Interviewer: The target is a DUF3572 family protein, with this sequence: MIDSTGHRISAEQAEEIATQALVQMTSDPEQVGRFLATSGIGPEAIRTAAAEPGFLAGVLEFYMSDEALLLAFCENAGIRPTMIAAARHVLAKDLPNDA

The starting minibinder is: DVADEFEEFFRERLEDFSENFYKNFKKLIDQFGERLSPRDFYVIFARAKKNFNKFAKNGSKRGLRRAFREFIIEFIELIIEYIAENQ

In silico complex, binder last:
């Protein structure tokens, strides 16, 4: 991975950021419910969905689609919003580009 | 308490995570623990620690990160199922 000026992150950093977002989501059942509904994931299917390569990128996409949620996470985690977009990009790199 | 124990467990084993991650992780775990009974929270954490130790047996940095990812997924699965059953 490329050492950068702070706008580029490694796959490991991207995974850490997405994991923080996922852990934060679990503290609010309403957000968990919204994520599952938006992603088409039944509660009984979360284990299978979480094993898919695109799961963490999907978590960040959920946050990026809700500006208030995204900004609250960024403030709480001390992460700039541009780093969220960079993390999502890195995590989506290993997937077919579905657009 | 259980959330403090859990945070220290990971802090001792995963030095690659940022200090902000640990602070936010502990805060989120404390908030989530207020929604579960202490016993149910302890059971979830005890299972998660056992699975982490199983996956991280050789202590390589790569293995520890994968063990943490597997642990987080399993932890979240258990919490989501628990919350869904109590709605």
């Amino acid at each position: 991975m490329i050492d950068s000026t702070g706008h580029r992150i490694s796959a490991e950093q991207a995974e850490e950021i997405a994991t923080q977002a996922l852990v934060q989501m679990t503290s609010d059942p309403e957000q968990v419910g919204r994520f599952l509904a938006t992603s088409g994931i039944g509660p009984e299917a979360i284990r299978t969905a979480a094993a898919e390569p695109g799961f963490l990128a999907g978590v960040l996409e959920f946050y990026m689609s809700d500006e208030a949620l995204l900004l609250a996470f960024c403030e709480n985690a001390g992460i700039r919003p541009t780093m969220i977009a960079a993390a999502r990009h890195v995590l989506a790199k290993d997937l077919p580009n579905d657009a | 308490d259980v959330a403090d124990e859990f945070e220290e467990f990971f802090r001792e084993r995963l030095e690659d995570f940022s200090e902000n991650f640990y602070k936010n992780f502990k805060k989120l775990i404390d908030q989530f623990g207020e929604r579960l009974s202490p016993r149910d929270f302890y059971v979830i954490f005890a299972r998660a620690k056992k699975n982490f130790n199983k996956f991280a047996k050789n202590g390589s940095k790569r293995g520890l990160r994968r063990a943490f990812r597997e642990f987080i997924i399993e932890f979240i699965e258990l919490i989501i199922e628990y919350i869904a059953e109590n709605q």

Designer: All structures and binding effects here are inferred by computation, not observed.

Interviewer: What does I73D+E77D+I80E do to the binder?

Designer: It ranks worse. The model cannot place either version reliably, so contacts offer no explanation. Trading isoleucines for acids may remove useful hydrophobic surface from helix 4.

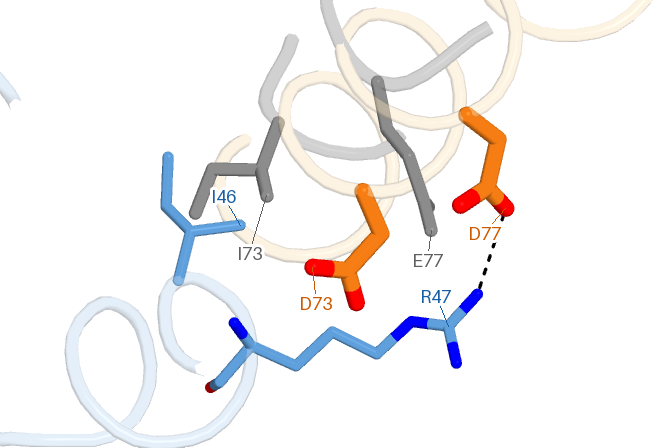
I73D and E77D near target Ile46 and Arg47, with the old binder laid onto the new pose, old side chains gray, new ones orange and target residues blue. The close-ups each come from a single predicted structure, whose polar contacts are dashed; the description keeps to bonds found in a majority of the models.

Interviewer: What about F32R+R35Y+E77K?

Designer: Predicted affinity is about the same. Even with helix 2 altered and the charge at binder position 77 reversed, the pose remains uncertain.

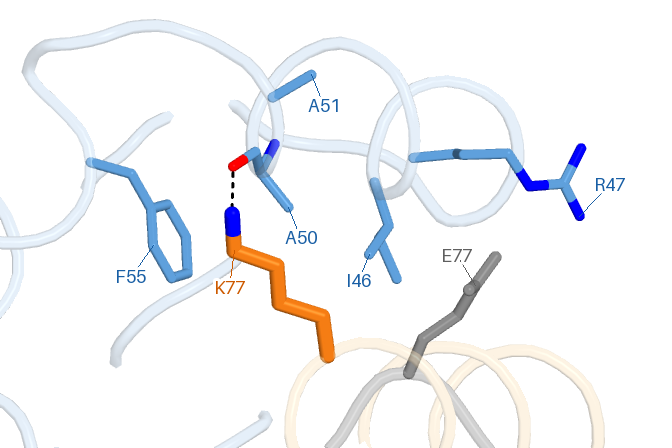
E77K near target Ile46, Arg47 and Ala50.

Interviewer: And F32L+R35K+E77G at those same positions?

Designer: The ranking hardly moves, so the start stays, but a pose emerges. Binder Leu32 rests against target Thr26 and Ser27, and binder Lys35 hydrogen-bonds to that serine's backbone. Binder Gly77 grazes target Ile46 and Arg47.

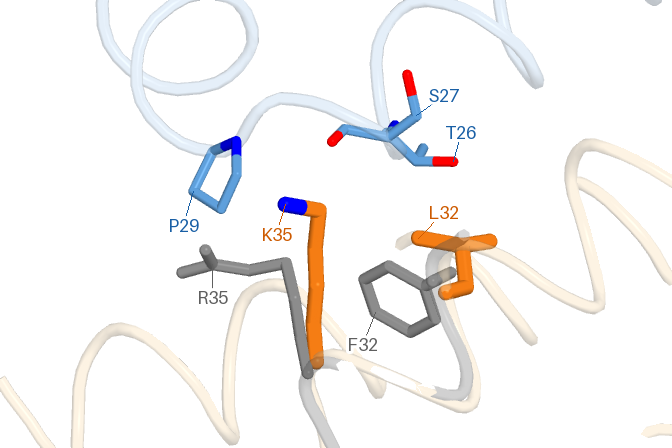
R35K and F32L with target Thr26, Ser27 and Pro29.

Interviewer: How does R66K+E77A fare?

Designer: Predicted affinity rises, making this the best design so far. The binder now has a defined pose, with Ala77 lightly touching target Arg47 and Lys66 making no lasting contact. A small side chain at 77 may let helix 4 approach, while alanine supports a helix better than glycine. Neither change is isolated, though.

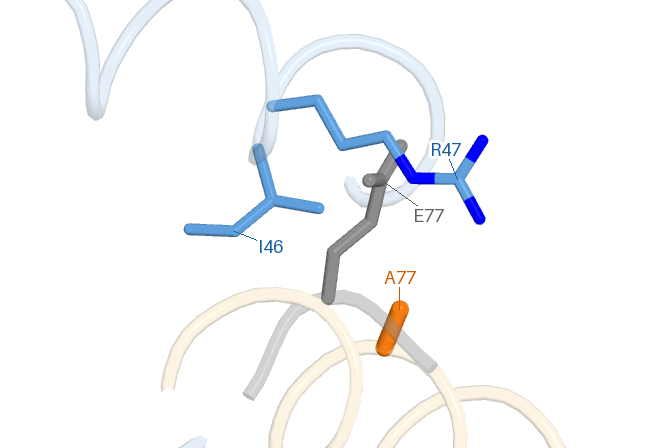
E77A beside target Ile46 and Arg47.

Interviewer: Building on that, what does F17L+N24S+E74Q give?

Designer: The ranking is essentially level, so it is not kept. Binder Gln74 replaces the glutamate's salt bridge to target Arg47 with a hydrogen bond to its backbone. The pose shifts, and helix 2 loses contact around target Val23 while helix 4 gains it at target Glu15, Thr19 and Leu22. These may offset each other.

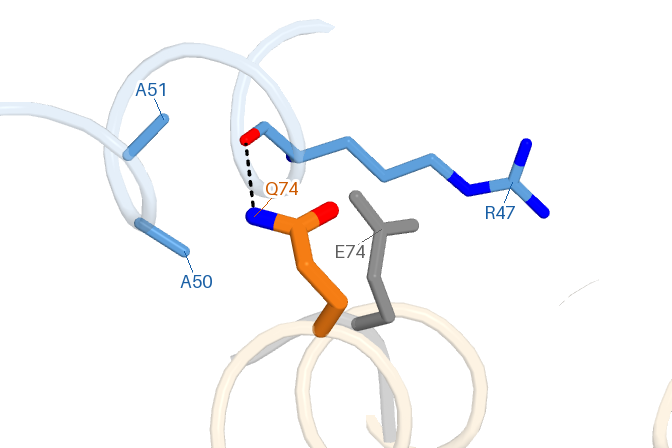
E74Q near target Arg47, Ala50 and Ala51, with the old binder laid onto the new pose.

Interviewer: What happens with F17Q+F21Q+F25L?

Designer: Predicted affinity holds steady, and the best design so far stays. The binder's phenylalanines lay against the target helix from Glu16 to Val23. In the shifted pose, binder Gln21 hydrogen-bonds to target Thr19, binder Gln17 skims target Glu12, and binder Leu25 loses touch. The rings appear replaceable.

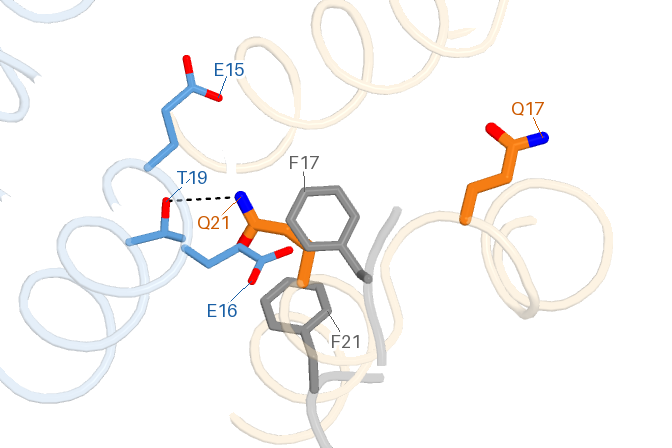
F21Q and F17Q with target Glu15, Glu16 and Thr19, the old binder laid onto the new pose.

Interviewer: And N24F+F68R+A77M?

Designer: It is less likely to bind, by the model, and the pose becomes uncertain. All three binder positions had only light contacts. Methionine may crowd the space by target Arg47, or arginine may disturb the binder's own packing.

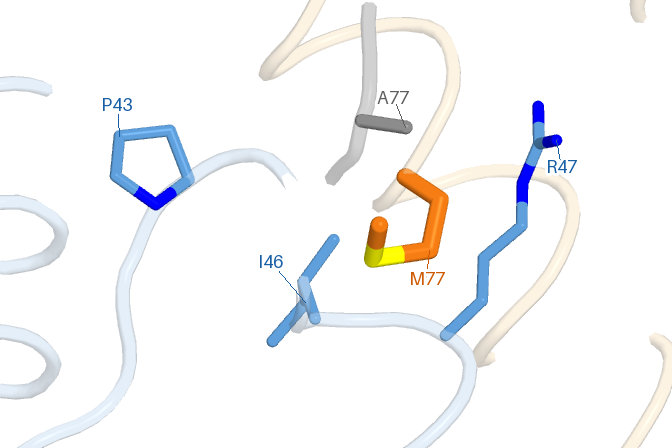
A77M near target Pro43, Ile46 and Arg47, with the variant laid onto the earlier pose.

Interviewer: Where does N24D+F32Y+N58T land?

Designer: It ranks far better and becomes the best design so far. The changed residues do little directly: binder Asp24 brushes target Val23, Gln24 and Asn76, binder Tyr32 brushes target Pro29, and binder Thr58 stays clear. But the pose shifts. Binder Asp40 takes over from Glu74 in the salt bridge to target Arg47, and binder Asn20 hydrogen-bonds to the backbone of target Asn76. The gain may come from this reseating.

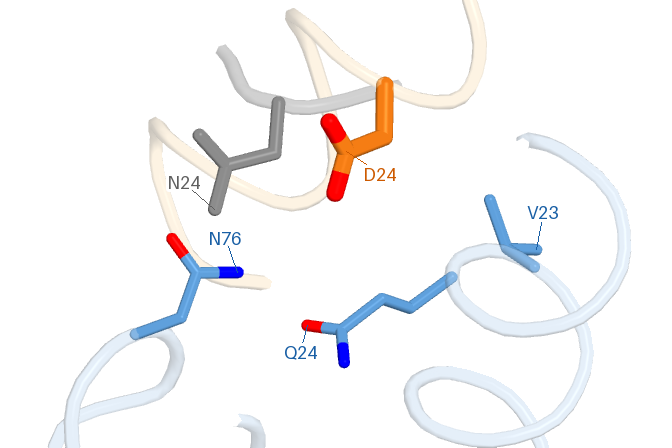
N24D with target Val23, Gln24 and Asn76.

Interviewer: From there, what does F17I+Q87N do?

Designer: Predicted affinity falls. In a binder loop, Phe17 leaned on target Glu16, a contact the shorter isoleucine lacks. Binder Asn87 only grazes target Pro29, and binder Phe25 comes away from target Val23.

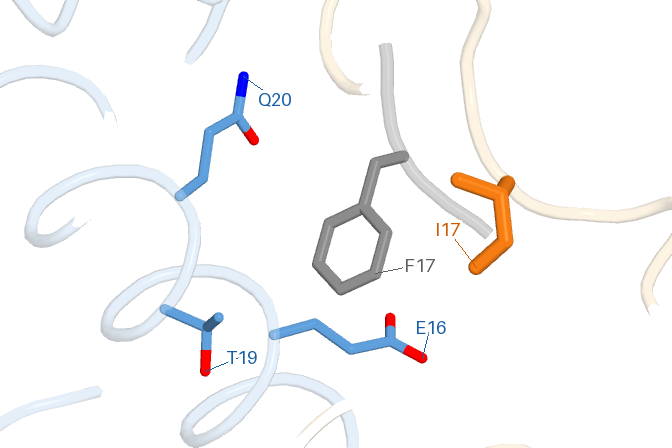
F17I near target Glu16, Thr19 and Gln20.

Interviewer: How about I80D+E81L?

Designer: Predicted affinity is far lower. Binder Ile80 nestled among target Val32, Leu36 and Ile46, whereas aspartate retains only Leu36. In the shifted pose, binder Leu81 meets target Pro43 instead of Arg47. A charge in that hydrophobic patch is probably costly, since it must shed water. That also fits the earlier step containing I80E.

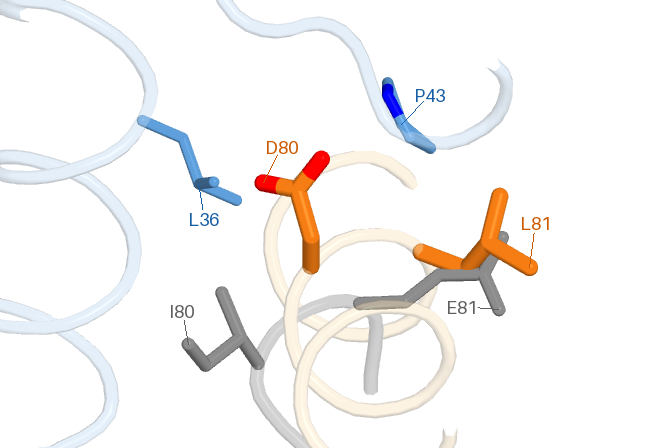
I80D and E81L with target Leu36 and Pro43, the old binder laid onto the new pose.

Interviewer: What comes of F17H+S18T+E81F?

Designer: It ranks worse. Binder positions 17 and 18 lose touch with the target, and binder Phe81 lies against target Pro43 and Glu44 instead of Arg47. Binder Arg69 gains a salt bridge to target Glu12, but the hydrogen bond from binder Asn20 disappears. Glutamate may suit the basic neighborhood at 81 better.

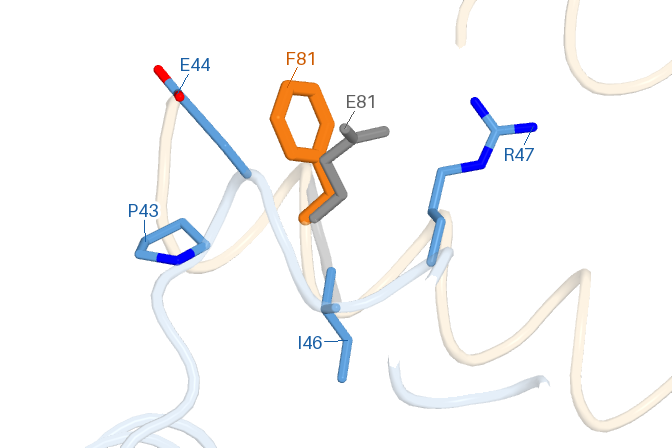
E81F with target Pro43, Glu44, Ile46 and Arg47.

Interviewer: And I79L+Q87N?

Designer: Predicted affinity decreases. Binder Leu79 meets target Thr26 just as isoleucine did, and neither residue at 87 holds a contact. Binder Asn20 loosens against target Asn76, but the contacts explain little.

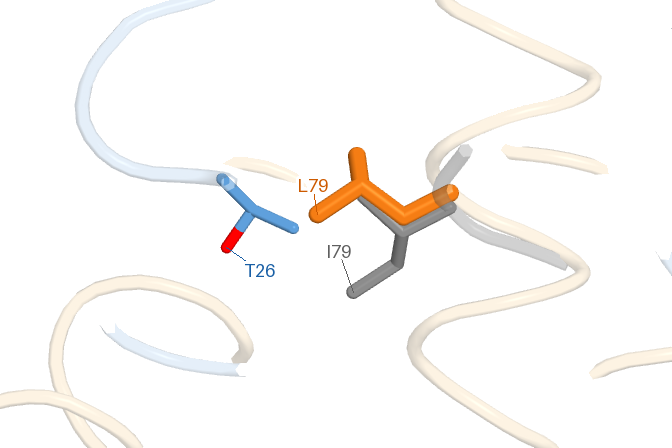
I79L beside target Thr26.

Interviewer: What about F21T+F25V+I79L?

Designer: This is more likely to bind, by the model, and is now the best design so far. The smaller binder Thr21 and Val25 only skim target Gln20 and Val23, while binder Leu79 stays on target Thr26. Binder Asn20 loses its hydrogen bond, but binder Arg69 pairs with target Glu12 and binder Ala77 settles against target Ile46. Less bulk on helix 2 may let helix 4 seat better. I79L has now accompanied both a loss and a gain, so its own effect is unclear.

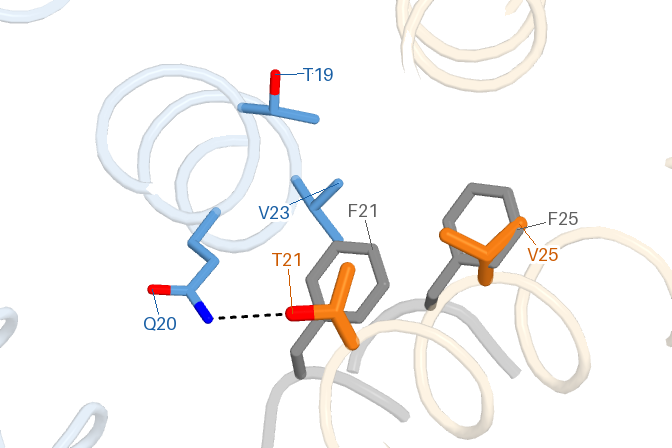
F21T and F25V near target Thr19, Gln20 and Val23.

Interviewer: On that design, what does K57A+F71T do?

Designer: It ranks worse. Neither binder position holds a target contact before or after, yet binder Ile73 loses target Ala50 and binder Ile76 loses target Thr26. Phe71 may brace helix 4 from within the binder.

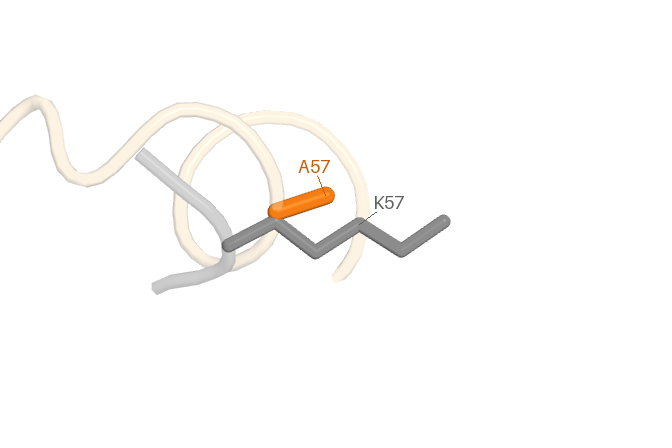
K57A, with no target residue close enough to draw.

Interviewer: How does L28I+I44V+R65H turn out?

Designer: Predicted affinity falls sharply. Binder Ile28 sits more firmly on target Val23 than leucine did, and binder position 44 still just grazes target Arg47. But binder His65, shorter and mostly uncharged, drops the arginine's salt bridge to target Glu12, and binder Arg69 loses its own bridge there. That lost charge pairing plausibly contributes.

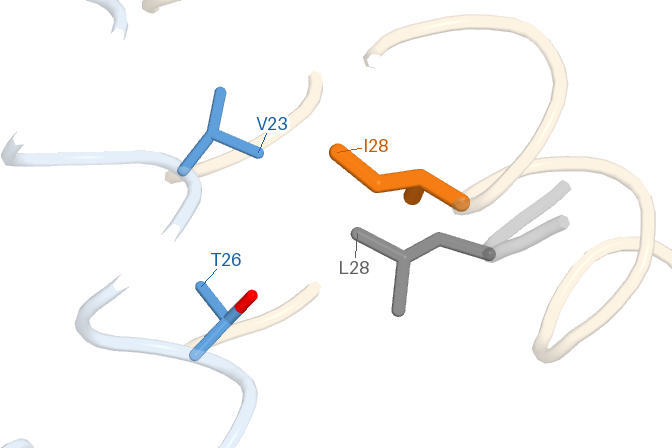
L28I with target Val23 and Thr26.

Interviewer: And N20A+L28T?

Designer: Predicted affinity is lower. Binder position 20 is off the target either way, and binder Thr28 keeps only the leucine's light touch on target Thr26. Further away, binder Ile73 loses target Leu22 and Ala50, suggesting an indirect effect on how helix 4 sits.

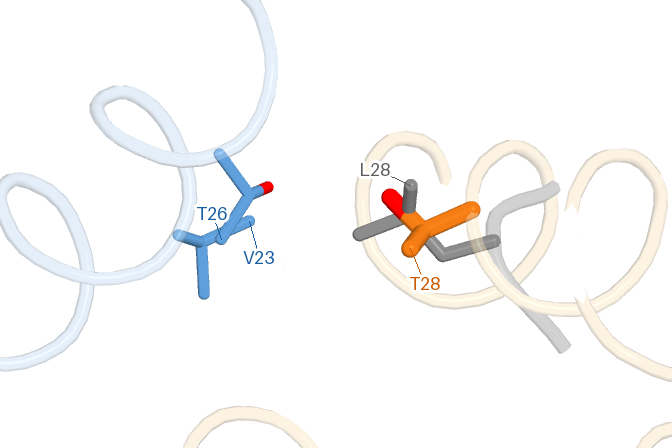
L28T near target Val23 and Thr26.

Interviewer: What does L28I+D40G+A84Q give?

Designer: It is much less likely to bind, by the model. Binder Gly40 gives up the salt bridge to target Arg47. Binder Gln84 extends beyond the alanine's contact with target Pro43 to Val32 and Leu36, while binder Ile83 loses target Val32. A polar group may intrude on that hydrophobic patch. Binder Ile28 again meets target Val23, and features in both this sharp drop and the earlier one, so it may share the blame.

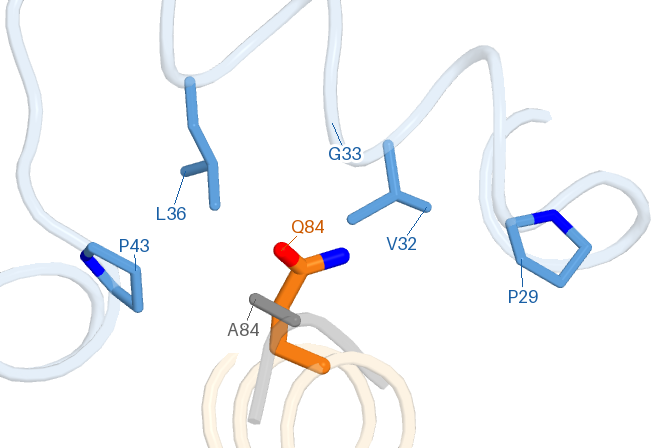
A84Q among target Pro29, Val32, Leu36 and Pro43.

Interviewer: What happens with R69Q+A77F+E81K?

Designer: It ranks far worse. Binder Gln69 hydrogen-bonds to target Thr19 but forfeits the arginine's salt bridges to target Glu12 and Glu15. Binder Phe77 still meets target Ile46 and Arg47, while binder Lys81 leaves the interface. The pose shifts and binder Asp40 parts from target Arg47. Lost charge pairs and crowding could both matter.

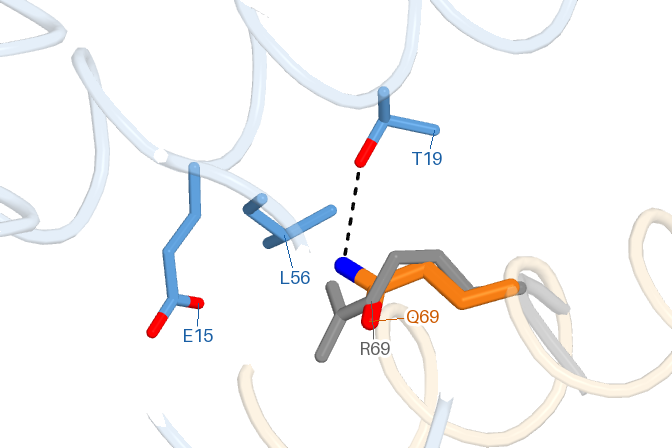
R69Q with target Glu15, Thr19 and Leu56, the old binder laid onto the new pose.

Interviewer: Which design comes out best overall?

Designer: The one carrying R66K+E77A, N24D+F32Y+N58T and F21T+F25V+I79L. It ranks far better than the start, and its predicted interface is confident.

Its sequence is: DVADEFEEFFRERLEDFSENTYKDVKKLIDQYGERLSPRDFYVIFARAKKNFNKFAKTGSKRGLRKAFREFIIEFIALLIEYIAENQ

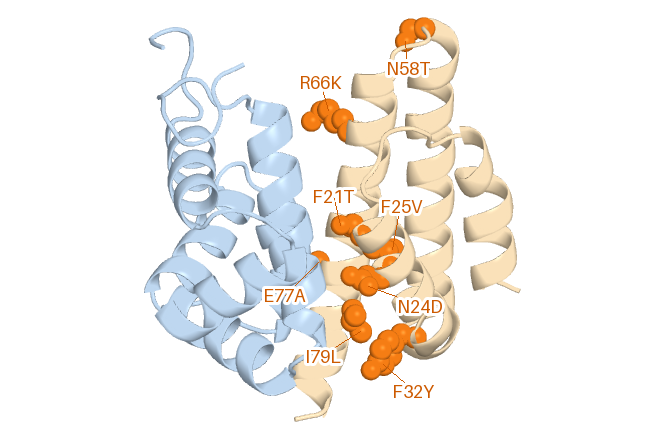
The final complex, target pale blue and binder pale orange, with side chains that differ from the start as orange spheres.

Interviewer: So what does this target want from a binder?

Designer: The predictions favor one long helix with a hydrophobic face. Binder Ile72, Ile73, Ile76 and Leu79 cover target Thr19, Leu22, Val23 and Thr26, with Ile73 also reaching target Ala50, Phe55 and Leu56. Binder Ile80 and Ile83 fill the patch around target Val32, and binder Gln87 hydrogen-bonds to the backbone of target Pro29.

They favor complementary charges at the edges: binder Arg62, Arg65 and Arg69 facing target Glu12, with Arg69 also reaching Glu15, and binder Asp40 facing target Arg47. Alanine seems to suit binder positions 77 and 84, close against target Ile46 and Pro43, and smaller residues work at 21 and 25.

Because the changes come in groups, the cautions are inferences too. The predictions argue against acids at binder positions 73 and 80, bulk at 77 and 84, replacing Leu28, Phe71 or Glu81, and giving up the salt bridges to target Glu12 and Arg47.